The binder covers a long, mostly helical face of an ESAT-6-like protein from Actinomycetes, where methionines, leucines and aromatic rings lie among small and polar side chains. It is a 92-residue minibinder, and its second and third helices run along this face.

Target sequence: MSSYRFDFTQADATLTDMNQINTRIKTALSDMESSVERTLQEWTGAAQTQYYASKAAWNQAANEMTIYLEQARNTLLQISDNYGTTEQRHAQIWNDVRGG

Starting binder: DEFEKLIKELEKKIKELKKMLDDDDDDDEFKEAKKILKKIVKLQEEQKKELEKLYKIVGKHGDEFGKDFIEIAKMTAEQLKPLKKMAKLIKQ

The predicted pose of the binder on its target:
């Protein structure tokens, strides 16, 4: 039952949730930066450098995560289509639009 | 400290996810998806580490940022729940 009928609907919703949370965290960090910038003038140059380096590294990982979430979705969708479902048409829409 | 509690929970869940996805079965139809999910878990671990660094740097300059970091850590922990669900779905 379970592995032959992979539940892509749950998988799709799950991947969407992860991407939305990732975006909300990016926004929250960006909003916090606006407040932090008022105090950055008082920081040492080393502390400022460390702040921007860590923020950039976090954002880069978030950007890469979005790409991998899209790839995971497409991969799992193809697995679901191999079970002979009609969702194959809908699975290709994401891949065609994104160039994935 | 609530932020530190959340970070420790993240570390535990990331470790569990790595174990769940550590499968070298070449005949597994989900092999490619597991490989992609492993990369996502590594990125989440990287984000956790950078969030810890940000917390230490920013928190020294004001308690007002503590609430923001707790909220962000909670959202990060919420993200691990669907990732664990994904790992279970492809393990079946």
């Amino acid at each position: 039952m379970s592995s032959y009928r992979f539940d892509f609907t749950q998988a799709d919703a799950t991947l969407t949730d992860m991407n939305q949370i990732n975006t909300r965290i990016k926004t929250a960090l960006s909003d916090m930066e606006s407040s932090v910038e008022r105090t950055l003038q008082e920081w040492t140059g080393a502390a400022q450098t460390q702040y921007y380096a860590s923020k950039a590294a976090w954002n880069q990982a978030a950007n890469e995560m979005t790409i991998y979430l899209e790839q995971a979705r497409n991969t799992l969708l193809q697995i679901s289509d191999n079970y002979g479902t009609t969702e194959q048409r809908h699975a290709q829409i994401w891949n065609d639009v994104r160039g994935g | 400290d609530e932020f530190e509690k959340l970070i420790k929970e993240l570390e535990k869940k990331i470790k569990e996810l790595k174990k769940m996805l550590d499968d070298d079965d070449d005949d597994d139809e989900f092999k490619e998806a597991k490989k992609i999910l492993k990369k996502i878990v590594k990125l989440q671990e990287e984000q956790k580490k950078e969030l810890e660094k940000l917390y230490k740097i920013v928190g020294k300059h004001g308690d007002e940022f503590g609430k923001d970091f707790i909220e962000i850590a909670k959202m990060t922990a919420e993200q691990l729940k669907p990732l664990k669900k994904m790992a279970k779905l492809i393990k079946q």

All structures here are computed, and every change in binding is a prediction rather than a measurement. Each trial makes one mutation in the reference, the best design so far, which is initially the starting binder.

## Trial 1: E29Q

What happens when Glu29, in the binder's loop before helix 2, becomes glutamine?

Result: The mutation is predicted to weaken binding greatly. Glu29 hydrogen-bonds to the target's Tyr83, and Gln29 keeps that bond while also resting against the residue. The contacts do not explain the loss, though the negative charge may matter.

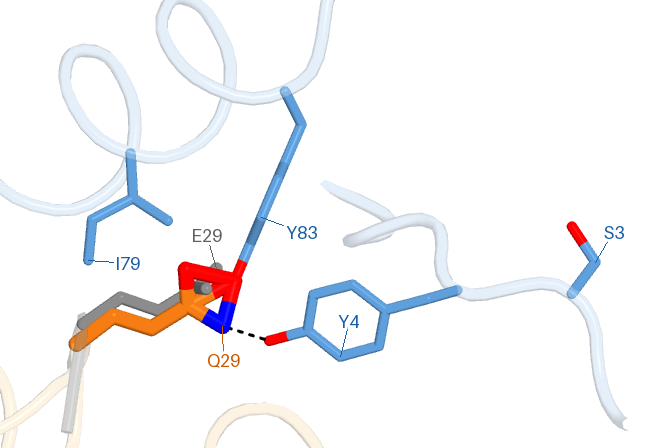
E29Q near target Ile79 and Tyr83, with the old side chain gray, the new one orange and target residues blue. Only one of the repeated predictions is pictured each time, with dashes for its possible hydrogen bonds; some don't hold up in repeat predictions, and the text doesn't count them.

## Trial 2: F30W

How does tryptophan fare in place of Phe30, in the same loop?

Result: A large destabilization of the complex is predicted. Phe30 nestles against the target's Phe6, Leu76 and Ile79, whereas the Trp30 variant cannot be placed reliably on the target. The larger indole may not fit this hydrophobic cluster.

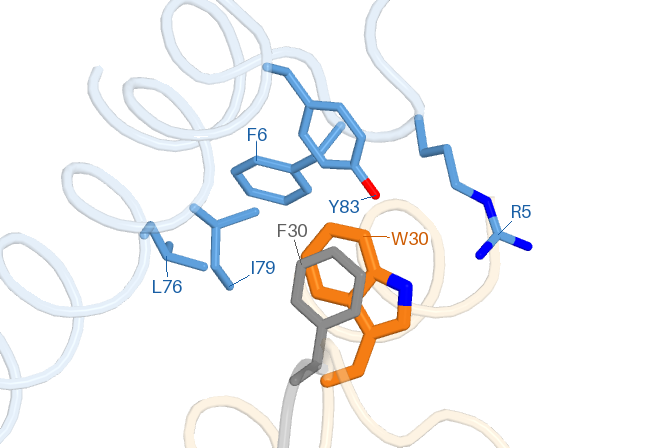
F30W with target Phe6, Leu76 and Ile79.

## Trial 3: F65Y

What does adding a hydroxyl to Phe65, in binder helix 3, do?

Result: Predicted binding is essentially unchanged, and the reference stays. Either ring lies against the target's Ser35 and Val36. Binder Met75 newly reaches target Ala28, and binder Lys85 reaches Thr14, without evident benefit. The hydroxyl seems tolerated but finds no hydrogen-bond partner on the target.

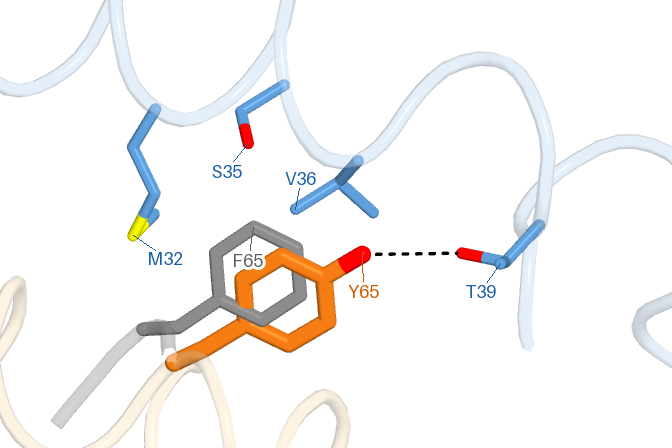
F65Y with target Met32, Ser35 and Val36.

## Trial 4: V58Q

What follows from replacing Val58, in binder helix 2, with glutamine?

Result: This is predicted to weaken binding sharply. Val58 fits against the target's Val36 and Tyr51, but Gln58 only grazes Met32 and Val36. The binder shifts, its Leu54 leaving target Lys55 and its Phe65 leaving Ser35. A longer, polar side chain appears ill suited to this nonpolar spot.

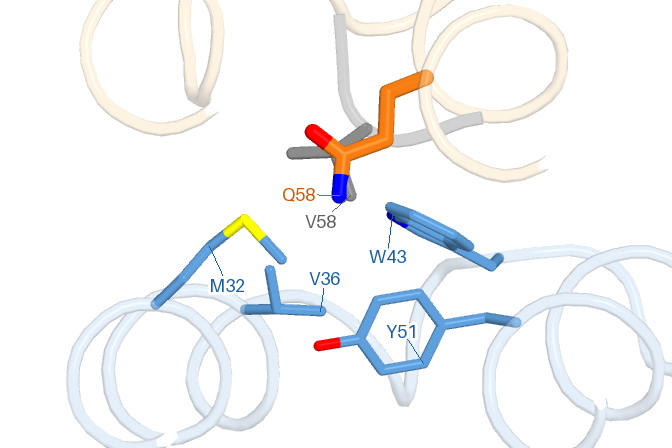
V58Q with target Met32, Val36 and Tyr51.

## Trial 5: E78N

How does the complex respond to asparagine at Glu78 of binder helix 3?

Result: It is predicted to be much less stable. Both side chains merely brush the target's Ile21, so direct contacts offer no explanation. Losing the charge could contribute, as could asparagine's lower tendency to form helices.

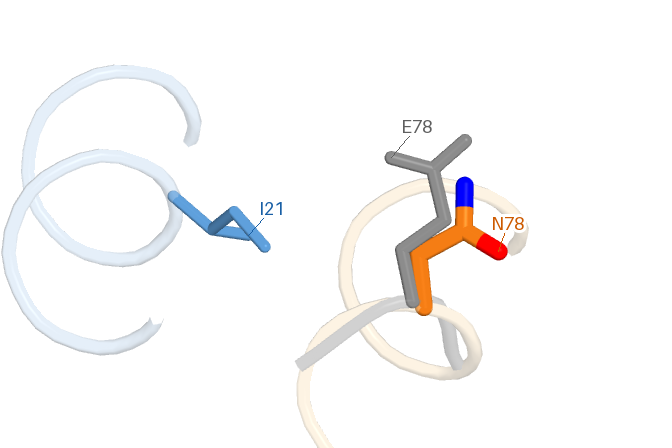
E78N beside target Ile21.

## Trial 6: I90A

What is the effect of shortening Ile90, near the end of binder helix 3, to alanine?

Result: The change is predicted to weaken binding substantially. Ile90 leans on the target's Phe6, while Ala90 holds no lasting contact with the target. A lone methyl group probably leaves this hydrophobic patch poorly covered.

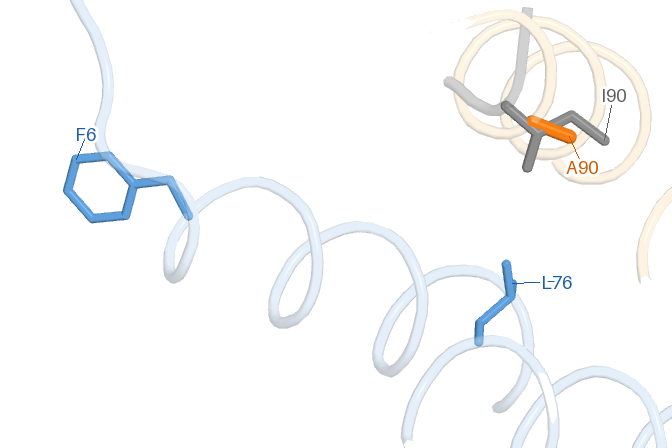
I90A with target Phe6 and Leu76.

## Trial 7: F30V

What if the binder's loop residue Phe30 becomes valine?

Result: Valine is predicted to destabilize the complex severely. The phenyl ring's contacts with target Phe6, Leu76 and Ile79 give way to a model with no dependable binding arrangement. Since larger and smaller hydrophobic replacements both fare badly, the site seems to select for shape as well as hydrophobicity.

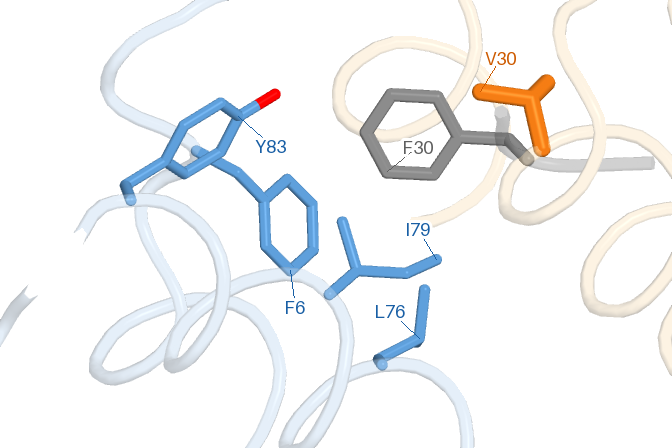
F30V, laid onto the reference's pose, with target Phe6, Leu76 and Ile79.

## Trial 8: E29F

How does phenylalanine compare with glutamate at binder position 29?

Result: Binding is predicted to be far weaker. Phenylalanine cannot reproduce Glu29's hydrogen bond to target Tyr83, and the binder's placement becomes uncertain. Glutamine keeps that bond and also loses heavily, so the missing carboxylate is a more plausible shared cause.

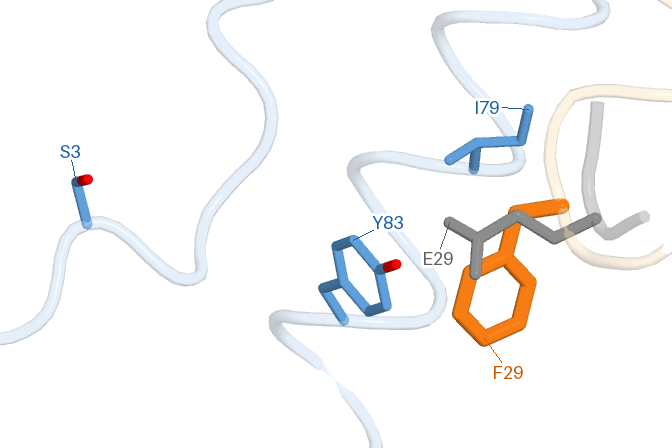
E29F with target Ile79 and Tyr83.

## Trial 9: H61Q

What comes of exchanging His61, late in binder helix 2, for glutamine?

Result: The exchange is predicted to weaken binding. His61 both touches and hydrogen-bonds to Trp43 in a target loop, while Gln61 only touches it. Elsewhere, binder Ile40 loses target Met65, binder Met75 trades Arg24 for Ala28, and binder Lys85 gains Thr14. The lost bond or ring may be responsible, though these other shifts blur the picture.

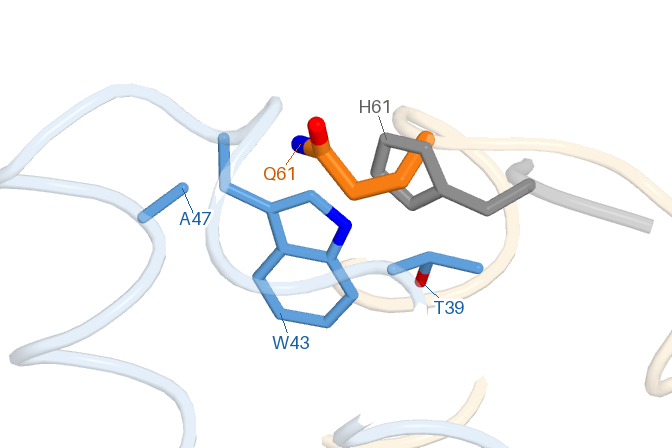
H61Q with target Thr39, Trp43 and Ala47.

## Trial 10: Q92E

What happens when the binder's last residue, Gln92, becomes glutamate?

Result: The added charge is predicted to destabilize the complex. Neither residue stays in touch with the target, so the contacts leave this outcome unexplained.

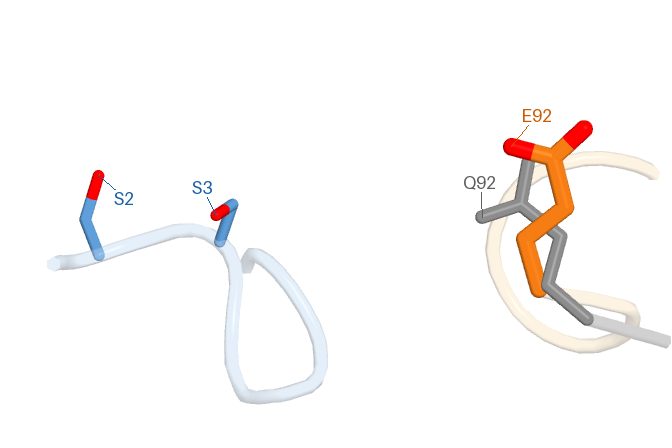
Q92E with target Ser2 and Ser3.

## Trial 11: V58H

How does histidine fare at Val58 in binder helix 2?

Result: A large weakening of binding is predicted. His58 gives up valine's contacts with target Val36 and Tyr51 and only skims Trp43, although binder Lys85 gains Thr14. Like glutamine, histidine is bigger and more polar than valine, and either property could be the problem.

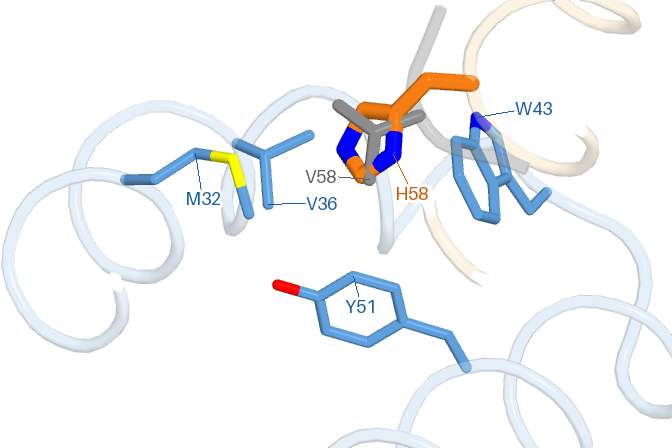
V58H with target Val36, Trp43 and Tyr51.

## Trial 12: I72Y

What does tyrosine do in place of Ile72, midway along binder helix 3?

Result: It is predicted to destabilize the complex greatly. Ile72 sits against the target's Ala28 and Leu29, but Tyr72 yields no trustworthy model of the bound state. A rigid ring with a polar tip is probably hard to accommodate between these helices.

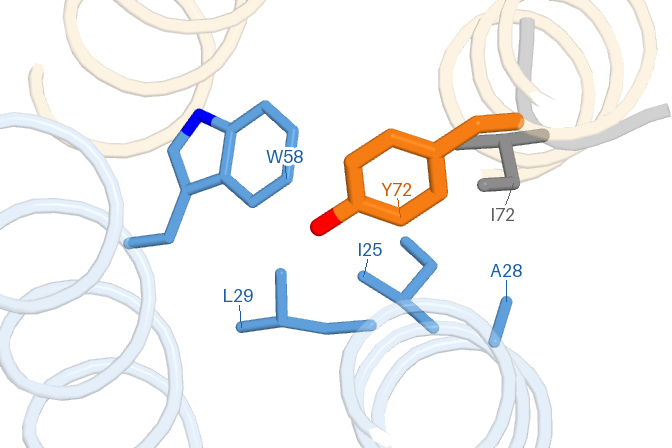
I72Y with target Ile25, Ala28, Leu29 and Trp58.

## Trial 13: E32S

What is the effect of serine at Glu32, early in binder helix 2?

Result: Predicted binding stays about the same, so the reference is retained. Glu32 rests on the target's Thr75, whereas Ser32 makes only glancing contact with Thr75 and Ile79. Binder Met75 also picks up target Ala28. Neither length nor charge appears essential at position 32.

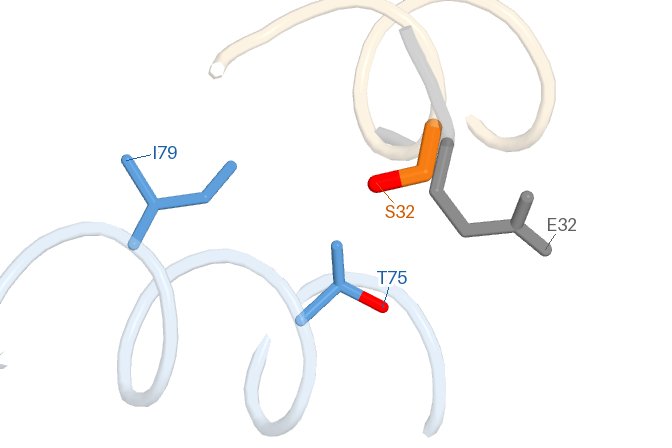
E32S with target Thr75 and Ile79.

## Trial 14: L89M

What if Leu89, near the end of binder helix 3, becomes methionine?

Result: The mutation is predicted to strengthen binding, and it enters the reference. Met89 keeps leucine's contacts with target Gln10 and Ala11, and binder Lys85 gains Thr14. That extra contact also appears in variants that do not improve, so it is an incomplete explanation. The flexible, unbranched methionine may simply fit better.

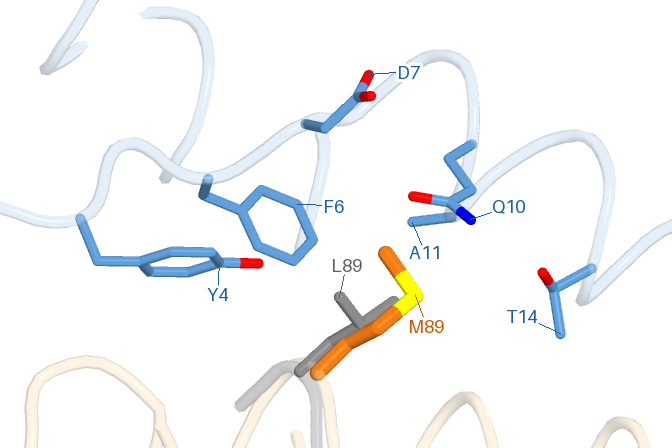
L89M with target Phe6, Gln10, Ala11 and Thr14.

## Trial 15: Q47H

How does histidine compare with Gln47, in the middle of binder helix 2?

Result: No appreciable change in binding is predicted, and the mutation is not kept. Gln47 lies against target Trp58 and Ala61. His47 adds Ala62 and hydrogen-bonds to the backbone of Trp58 and Ala62, while binder Leu54 loses target Lys55. The cost of stripping water from a polar ring may cancel the new bonds.

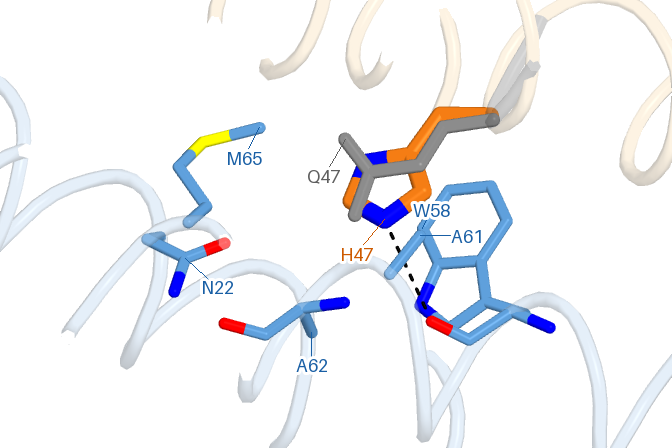
Q47H with target Trp58, Ala61 and Ala62.

## Trial 16: M86F

What follows from placing phenylalanine at Met86 in binder helix 3?

Result: The ring is predicted to weaken binding considerably. Met86 spans target Ala11, Thr14, Leu15 and Leu76. Phe86 keeps the leucines and gains Ala72 but abandons Ala11 and Thr14. Binder Lys85 also loses Thr14, and binder Glu50 no longer nestles against Ser54. A rigid ring apparently cannot follow the surface as methionine does.

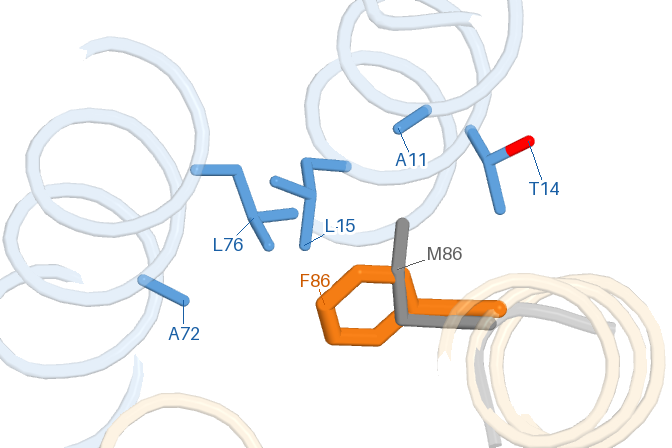
M86F with target Ala11, Thr14, Leu15, Ala72 and Leu76.

## Trial 17: L51K

What happens when Leu51, in binder helix 2, becomes lysine?

Result: The complex is predicted to be strongly destabilized. Leu51 only lightly touches the target's Leu29 and Trp58, yet with Lys51 the binding arrangement is unreliable. A charge may be costly in these nonpolar surroundings, or the leucine may support the binder's own fold.

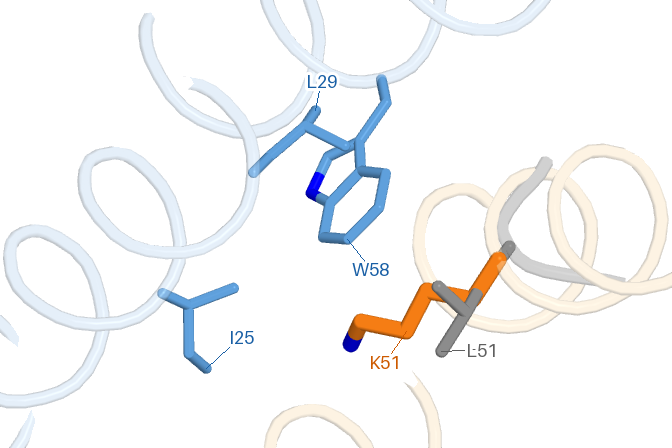
L51K with target Ile25, Leu29 and Trp58.

## Trial 18: Q79I

How does isoleucine fare in place of Gln79 in binder helix 3?

Result: Isoleucine is predicted to stabilize the complex and joins Met89 in the reference. Gln79 touches target Ile21 and hydrogen-bonds to the backbone of Met18. Ile79 gives up that bond but fits against Met18, Ile21 and Asn22, while binder Phe65 and Ile72 both gain Met32. Broader nonpolar contact seems to outweigh the lost bond.

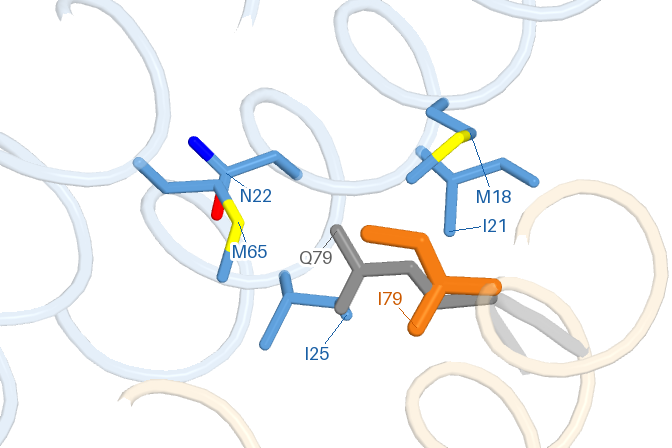
Q79I with target Met18, Ile21 and Asn22.

## Trial 19: Q47M

What does methionine do at Gln47 of binder helix 2?

Result: It is predicted to strengthen binding and is carried forward. Met47 keeps target Trp58 and Ala61 and adds Ala62, although binder Gln44 loses Met65 and binder Glu50 lies less snugly against Ser54. Histidine also reaches Ala62, in an earlier reference and without benefit, which suggests that methionine's nonpolar character matters more than reach alone.

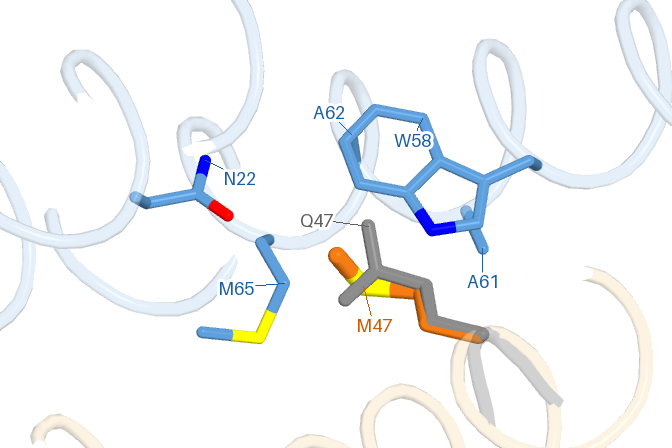
Q47M with target Trp58, Ala61 and Ala62.

## What the target wants

The best design combines L89M, Q79I and Q47M. It is predicted to bind much more strongly than the starting binder, with a confidently modelled interface.

Final binder: DEFEKLIKELEKKIKELKKMLDDDDDDDEFKEAKKILKKIVKLQEEMKKELEKLYKIVGKHGDEFGKDFIEIAKMTAEILKPLKKMAKMIKQ

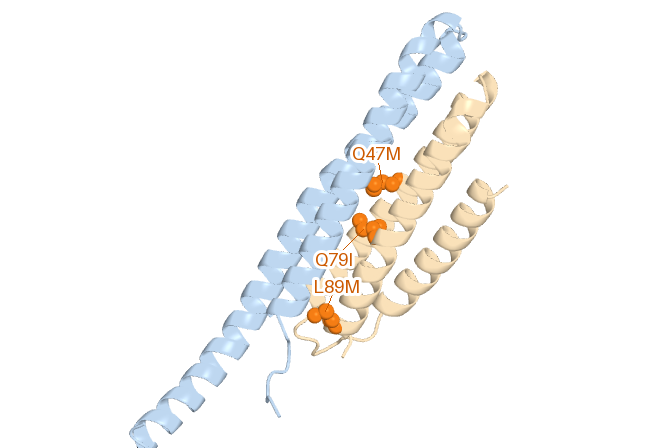
The final complex, with the target pale blue, the binder pale orange and the side chains that differ from the start as orange spheres.

In this model, binder Met89 also reaches target Phe6, which Ile90 no longer steadily contacts. Binder Glu78 forms a salt bridge with target Arg24, a possible clue to the cost of E78N. Binder His61 still touches Trp43 but without its hydrogen bond, so its ring may be what counts.

The predictions favor nonpolar side chains of the right shape along both binder helices. They prefer methionine at 47 against the target's Trp58, Ala61 and Ala62, isoleucine at 79 against Met18, Ile21 and Asn22, and methionine at 86 and 89 around Ala11. They also favor keeping the binder's Phe30, Leu51, Val58, Ile72 and Ile90. Binder Ile36, Ile40 and Leu43 cover the region around target Tyr68 but remain untested.

Among polar binder residues, the predictions favor retaining Glu29, His61, Glu78 and Gln92, while serine at 32 and tyrosine at 65 are tolerated. They argue against bulky rings at 72 and 86, a larger or smaller residue at 30, alanine at 90, and larger polar or charged side chains at 51 and 58. At 47 and 79, they favor a good nonpolar fit over hydrogen bonds to the target's backbone.